Q: The target is a GAF domain-containing protein from Actinomycetes: MTTHPALRAALLDEELRVALARLGERVVGIERVGSMIRLPMASPDGGRVFLQLDGTGFDAEPFGLSVTEEDGAAAALERWPSGLAHSVHPVLGRPFACIRGCAEYYVHPSHLQEQWDTVRNTLRLAELLDHALRKAGRP

The starting nanobody, numbered sequentially along its chain, is: EVQLVESGGGLVQTGGSLRLSCTASGSISNFRFMGWYRQVPGTQYELVAGITAGGKTLYEDSVKGRFTISRDNAKNTLYLQMNSLKPEDTGMYYCAGLRYSPVDASWGQGTQVTVSS

Co-folded model of the target and the binder:
């Protein structure tokens, strides 16, 4: 339904507004860049990485969730915030976090019969960020 | 929408073999993942075997060495060769595939496999 870029941007900005209101200081530095929502986070090695929520198909499709370097390149597994990712995705071939409501969850062979539509209206940006932050030890 | 139709199920004795086929109504070259799932009534679906677009295979531990998944893109068909069958392999076998969208998995209607002792 939300295929026009301007409509997608408005939808993502509303999701961001709700997330800021609910999570406050836990999401300091969060911003939208195009269809991406990015939150700076600490890497285990003391550097900085970004939790990235890819909203390109939202909300016809779930957000993608990954960790990137500042320039947007995929971050290696050891650069991910501790607790957030533990493995390489068997289909996508890259590090992932297994979080219900995110695209990587539904493309995983173990969850292929689960339907995102059942959680579309409840597992929105704020809920996904809260879950990811808790996994990364930032409750 | 790509439709998937399974065939090749049936009744077989322990130790026997079956070959399942899953024929797609369109190209399977765009599937990033295809797999065979089985269900015993009253249980969740279990991934039996899968294959990625790049040819990487995945197998449930209980079937390793006995089952072989393969795909033939020219025939738009996914196969499961099932050897050394055991009664525990009894179930409804479904073909499933995932193209680009995480919300659009395709599923077949299933083919019954029954392994008698």
């Amino acid at each position: 339904m939300t295929t026009h870029p301007a409509l997608r941007a408005a939808l993502l900005d509303e999701e961001l507004r709700v997330a800021l209101a609910r999570l406050g200081e836990r999401v300091v530095g969060i911003e939208r860049v195009g269809s991406m929502i990015r939150l700076p986070m600490a890497s285990p090695d003391g550097g900085r990485v970004f939790l990235q929520l890819d909203g390109t198909g939202f909300d016809a499709e779930p957000f993608g969730l990954s960790v990137t370097e500042e320039d947007g390149a995929a971050a290696a597994l050891e650069r991910w915030p501790s607790g957030l990712a533990h493995s390489v995705h068997p289909v996508l071939g890259r590090p992932f976090a297994c979080i219900r409501g995110c695209a990587e969850y539904y493309v995983h062979p173990s969850h292929l019969q689960e339907q995102w539509d059942t959680v579309r209206n409840t597992l929105r940006l704020a809920e996904l960020l809260d879950h990811a932050l808790r996994k990364a030890g930032r409750p | 929408e790509v439709q998937l139709v399974e065939s090749g199920g049936g009744l077989v004795q322990t130790g026997g073999s079956l070959r399942l086929s899953c024929t797609a109504s369109g190209s399977i070259s765009n599937f990033r993942f295809m797999g065979w799932y089985r269900q015993v009534p009253g249980t969740q679906y279990e991934l039996v075997a899968g294959i990625t677009a790049g040819g990487k295979t995945l197998y449930e531990d209980s079937v390793k060495g006995r089952f072989t998944i393969s795909r033939d893109n020219a025939k738009n068909t996914l196969y499961l060769q099932m050897n050394s069958l055991k009664p525990e392999d009894t179930g409804m076998y479904y073909c499933a595939g995932l193209r680009y969208s995480p919300v659009d998995a395709s599923w077949g209607q299933g083919t019954q496999v029954t392994v008698s002792s």

A: All structures and binding outcomes here are computed predictions, not measurements.

Q: The first step pairs Phe33Asn in CDR1 with Ala96Leu in CDR3. Phe33 rests on the target's Val91, Pro109 and Leu112, while Ala96 grazes Leu112. Is predicted affinity better?

A: No, far poorer, with no reliable pose. Losing a ring from that hydrophobic patch may hurt, as may extra bulk at 96.

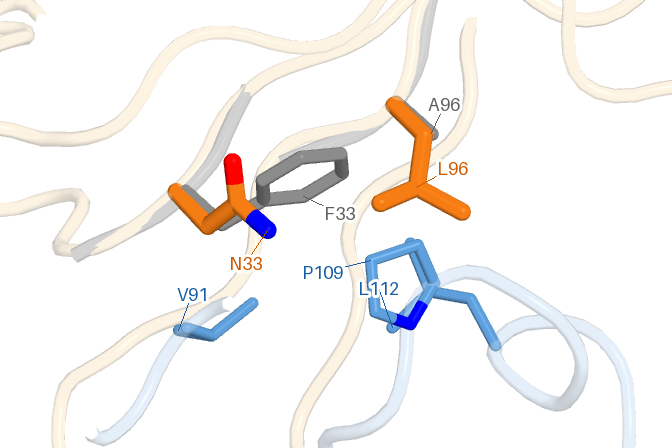
Phe33Asn and Ala96Leu near target Val91, Pro109 and Leu112, with old side chains gray, new ones orange and target residues blue. Each close-up shows one of several predicted models, with close polar atoms joined by dashes; the text goes by what most predictions agree on, which may be fewer bonds.

Q: How do Phe33Leu and Leu98Arg look for binding? Leu98, in CDR3, lies against the target's Val107 and Leu112.

A: Poor; predicted binding deteriorates sharply, and the placement is uncertain. Leucine may cover less of the patch, or arginine's broad charged tip may fit badly.

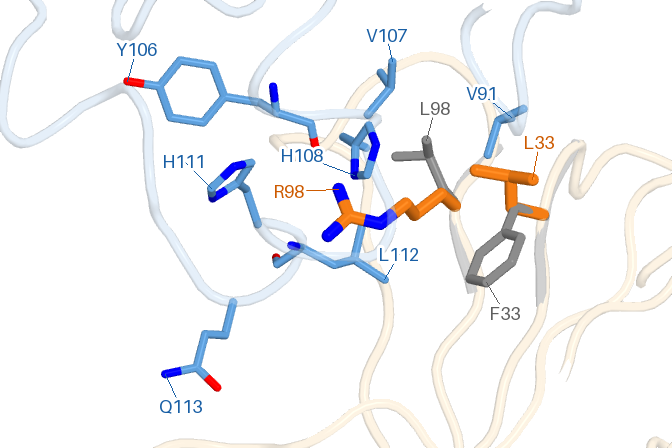
Leu98Arg and Phe33Leu near target Val91, Val107 and Leu112.

Q: Imagine Phe33Trp with Leu98His, at those same hydrophobic contacts. How would affinity compare?

A: It is predicted to be much lower, without a dependable pose. A larger ring at 33 or a polar one at 98 could disturb the packing.

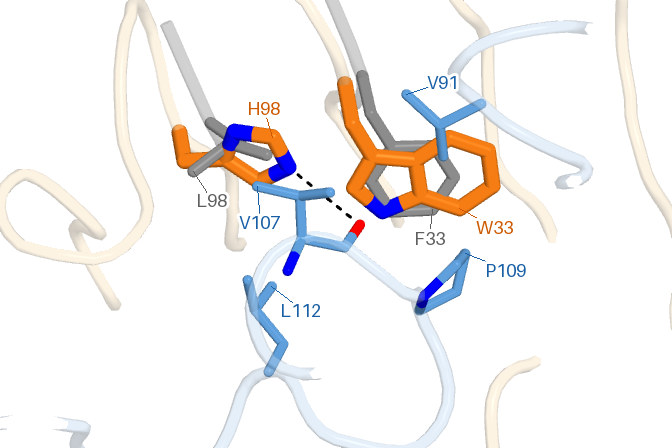
Phe33Trp and Leu98His near target Val91, Val107, Pro109 and Leu112.

Q: Do Leu98Lys and Asp104Ser improve affinity? Leu98 touches target Val107 and Leu112; Asp104, also in CDR3, has no steady partner.

A: Yes, predicted affinity is better, and this becomes the incumbent. Lys98 keeps both contacts and adds target Tyr106, while Ser104 meets target Gln115, although binder Ser101 loses its hydrogen bond to Glu61. Lysine's flexible hydrocarbon stem can plausibly replace leucine, and removing aspartate may help near an acidic surface.

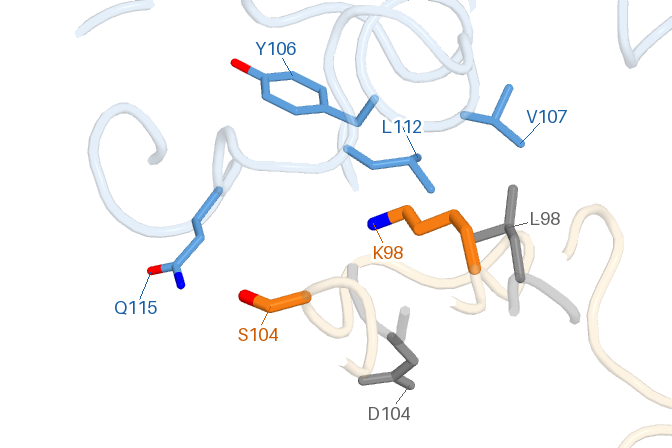
Leu98Lys and Asp104Ser with target Tyr106, Val107, Leu112 and Gln115.

Q: How do Arg32Tyr and Ser104Gly look? Arg32, in CDR1, skims the target's Val91, Leu92 and Val107, and Ser104 sits against its Gln115.

A: Poor; modelled binding falls steeply, and no trustworthy pose emerges. Glycine may loosen the loop, or tyrosine may be too bulky.

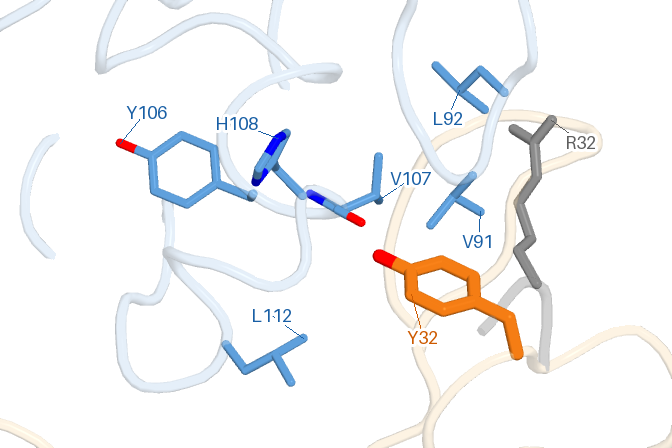
Arg32Tyr near target Val91, Leu92 and Val107.

Q: Suppose the incumbent takes Lys56Thr and Lys98Ile. Lys56, in CDR2, brushes target Pro90, and Lys98 lies along Tyr106, Val107 and Leu112. How would affinity compare?

A: It is expected to be far lower, with the pose unresolved. Both replacements are shorter and branch near the backbone, so reach may matter.

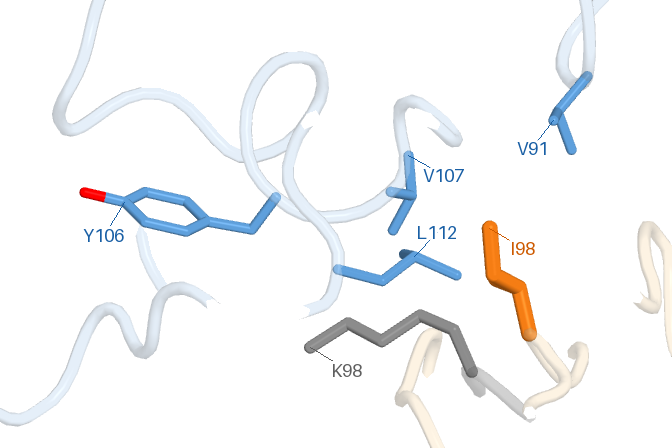
Lys98Ile near target Tyr106, Val107 and Leu112.

Q: Do Pro102Arg and Ala105Pro in CDR3 improve affinity? Pro102 contacts the target's Glu61, and Ala105 its Leu112.

A: No, predicted affinity is much poorer. Arg102 keeps Glu61, hydrogen-bonds to the target's Ala60 backbone and forms a salt bridge with Asp117, though near the like-charged Arg120. Pro105 hardly reaches Leu112, so proline's constraint on the backbone may outweigh those gains.

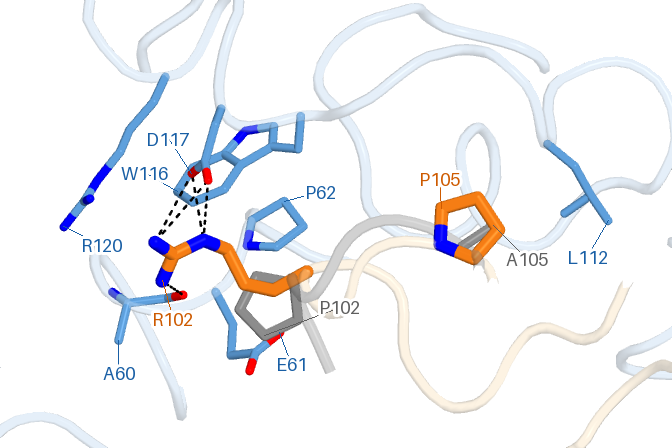
Pro102Arg and Ala105Pro with target Ala60, Glu61, Leu112, Asp117 and Arg120.

Q: How does Pro102Arg look with Arg32Ile? The old proline touches target Glu61, and Arg32 only skims Val91, Leu92 and Val107.

A: Promising: predicted binding improves, and both mutations join the incumbent. Ile32 settles on Val91 and Val107, a natural hydrophobic match. Arg102 again engages Ala60, Glu61 and Asp117 near Arg120, and adds target Trp116. This casts suspicion on Pro105 in the previous step, though neither mutation here is tested alone.

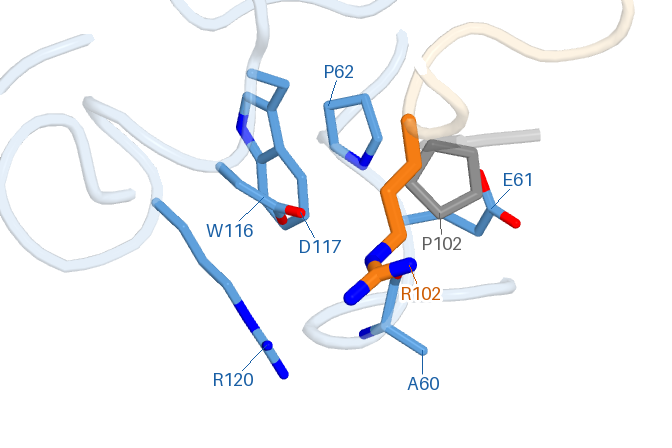
Pro102Arg with target Ala60, Glu61, Trp116, Asp117 and Arg120.

Q: Imagine Leu58Tyr with Ser104Glu. Leu58, in CDR2, rests on target Pro90, and Ser104 now hydrogen-bonds to Gln115. How would affinity compare?

A: It is predicted to be much lower. Those contacts survive, and Tyr58 even bonds to the Pro90 backbone, so contacts don't explain it. Restoring negative charge at 104 is one possible cause.

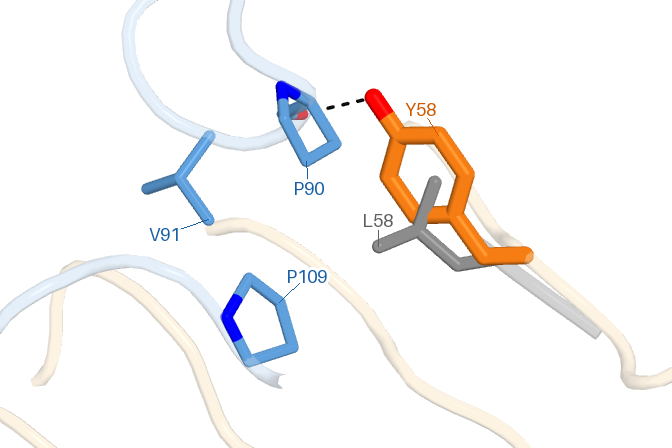
Leu58Tyr near target Pro90, Val91 and Pro109.

Q: Do Thr52Ser and Tyr100Ser improve affinity? Thr52, in CDR2, leans on target Val91; Tyr100, in CDR3, just grazes Val107.

A: No, computed affinity is far poorer, and the binder has no convincing placement. Threonine's methyl may matter against Val91, or tyrosine may support the loop's shape.

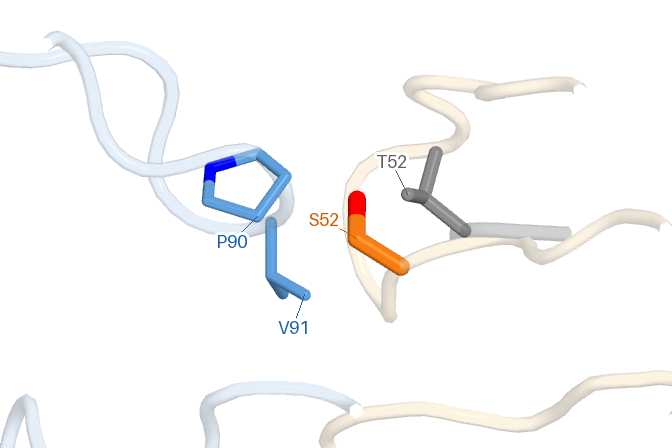
Thr52Ser near target Pro90 and Val91.

Q: How do Ala96Ile and Arg102His look? Ala96 scarcely meets target Leu112, while Arg102 engages Ala60, Glu61, Trp116 and Asp117.

A: Poor; predicted binding drops heavily. His102 hydrogen-bonds to Ala60 and Glu61 and touches Trp116, but the salt bridge is gone. Ile96 gains nothing, and binder Ala105 and Trp107 both lose Leu112, perhaps displaced by its bulk.

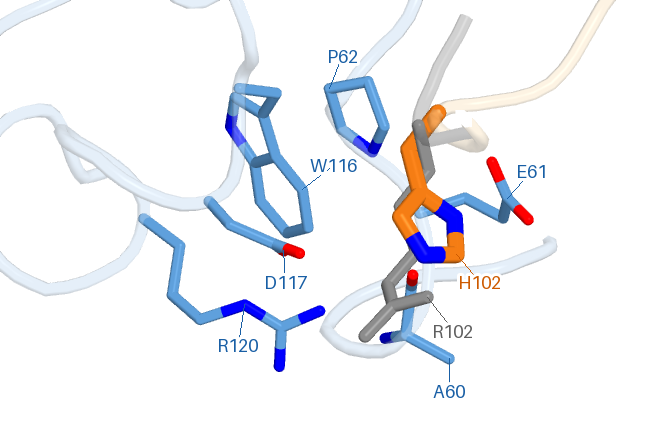
Arg102His with target Ala60, Glu61, Trp116 and Asp117.

Q: Picture Ile32Met with Phe33Trp. Ile32 covers target Val91 and Val107, and Phe33 covers Val91, Pro109 and Leu112. How would affinity compare?

A: It is modelled as far lower, with no credible pose. Both replacements are hydrophobic, which suggests that shape matters here too.

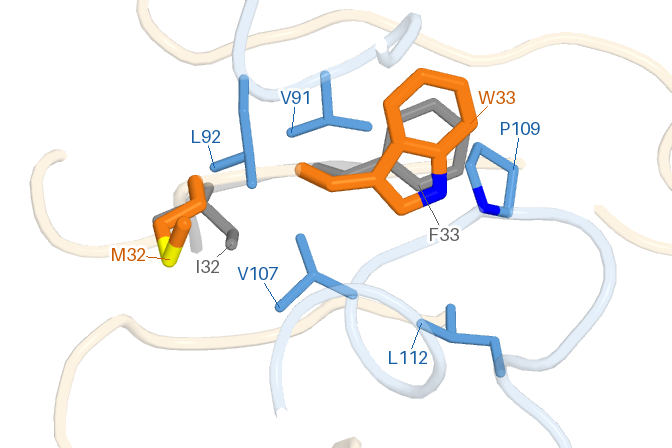
Phe33Trp and Ile32Met near target Val91, Val107, Pro109 and Leu112.

Q: Do Ser101Asn and Ala105Pro improve affinity? Ser101, in CDR3, nestles against target Pro62 and Ala103, and Ala105 against Leu112.

A: No, predicted affinity is poorer. Pro105 keeps Leu112, but Asn101 trades its partners for Glu61, and Arg102 loses Trp116. Binder Tyr100 gains a hydrogen bond to target Glu104, and binder Val103 reaches Trp116 and Asp117. The loop seems to shift into a less favorable fit.

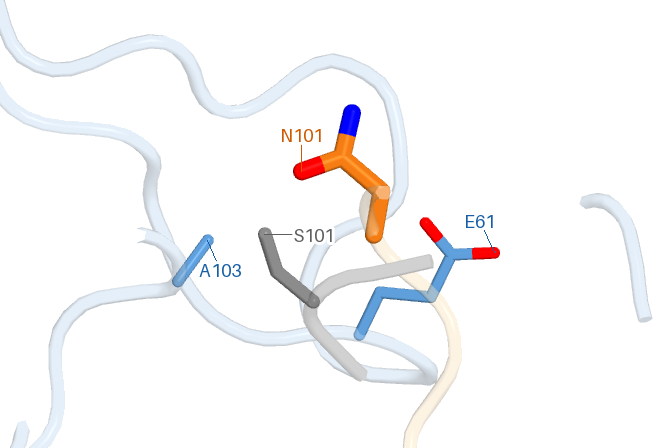
Ser101Asn with target Glu61 and Ala103.

Q: How do Ile32Arg and Arg102Ser look? Ile32 sits on the target's two valines, and Arg102 bridges to its Asp117.

A: Poor; predicted binding deteriorates. Arg32 makes only glancing contact, Ser102 has no steady partner, and Lys98 loses Val107 and Leu112. Binder Val103 picks up Trp116, apparently too little to replace the lost packing and salt bridge.

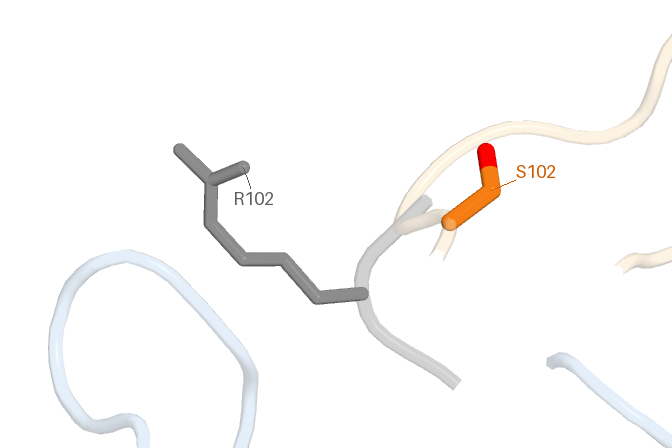
Arg102Ser, with no target residue close enough to draw.

Q: Imagine Phe33Tyr with Ser101Tyr. Phe33 lies on target Val91, Pro109 and Leu112, and Ser101 on Pro62 and Ala103. How would affinity compare?

A: It is expected to be much lower. Tyr33 keeps all three contacts, but Tyr101 merely brushes Glu61. Lys98 loses Leu112, and target Trp116 passes from Arg102 to binder Val103. Position 101 may lack room for a ring, though the added hydroxyl at 33 could also cost.

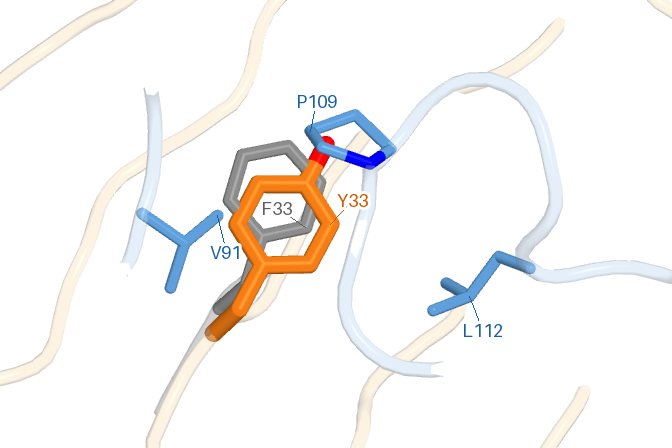
Phe33Tyr with target Val91, Pro109 and Leu112.

Q: Do Leu58Phe and Lys98Tyr improve affinity? Leu58 touches target Pro90, and Lys98 touches Val107 and Leu112.

A: No, predicted affinity is far poorer, with the pose in doubt. Either site may be too tight for a rigid ring.

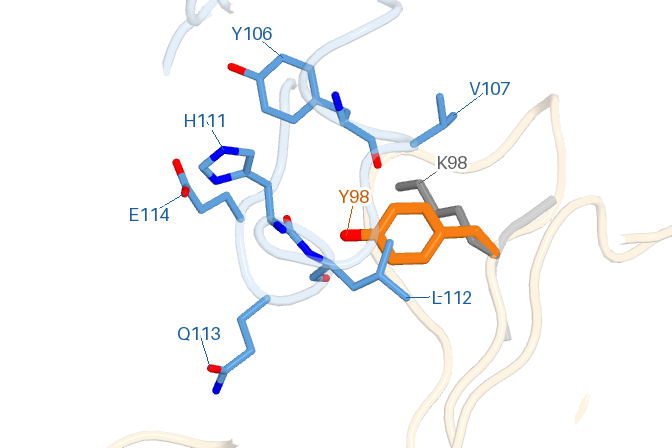
Lys98Tyr near target Tyr106, Val107 and Leu112.

Q: Which design comes out best?

A: The one carrying Arg32Ile, Leu98Lys, Pro102Arg and Asp104Ser. Its predicted binding is far better than the starting design's, with moderate confidence in the interface.

Its sequence is: EVQLVESGGGLVQTGGSLRLSCTASGSISNFIFMGWYRQVPGTQYELVAGITAGGKTLYEDSVKGRFTISRDNAKNTLYLQMNSLKPEDTGMYYCAGKRYSRVSASWGQGTQVTVSS

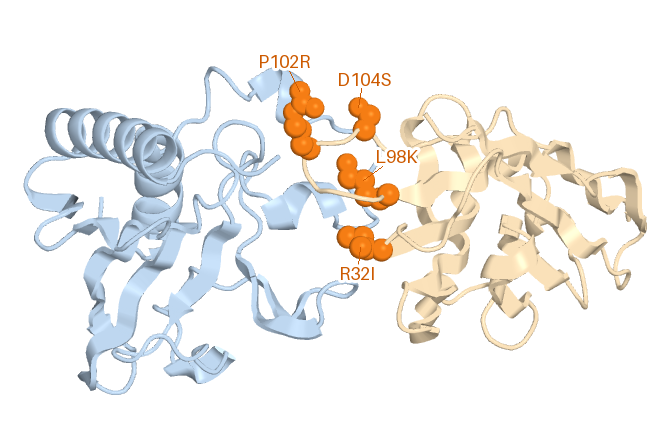
The final complex, with the target pale blue, the binder pale orange and side chains that differ from the start as orange spheres.

Q: What does this target want from a binder?

A: The predictions favor close-fitting cover of the target's Val91, Val107, Pro109 and Leu112, supplied by hydrophobic Ile32, aromatic Phe33, the slender stem of Lys98, and small Thr52 and Ala105. From the framework, Tyr37 hydrogen-bonds to the target's Pro109 backbone, Leu47 touches that proline, and Tyr45 and Trp107 meet Gln113. Binder Lys56 and Leu58 hold target Pro90.

In CDR3, they favor a long, positive residue at 102 that reaches target Asp117, with small serines at 101, against Pro62 and Ala103, and at 104, bonding to Gln115.

They disfavor designs that replace Phe33, enlarge 96 or 101, put rings at 58 or 98, make 104 acidic or place proline at 105. Since every mutation comes paired with another, these preferences remain inferences about the individual positions.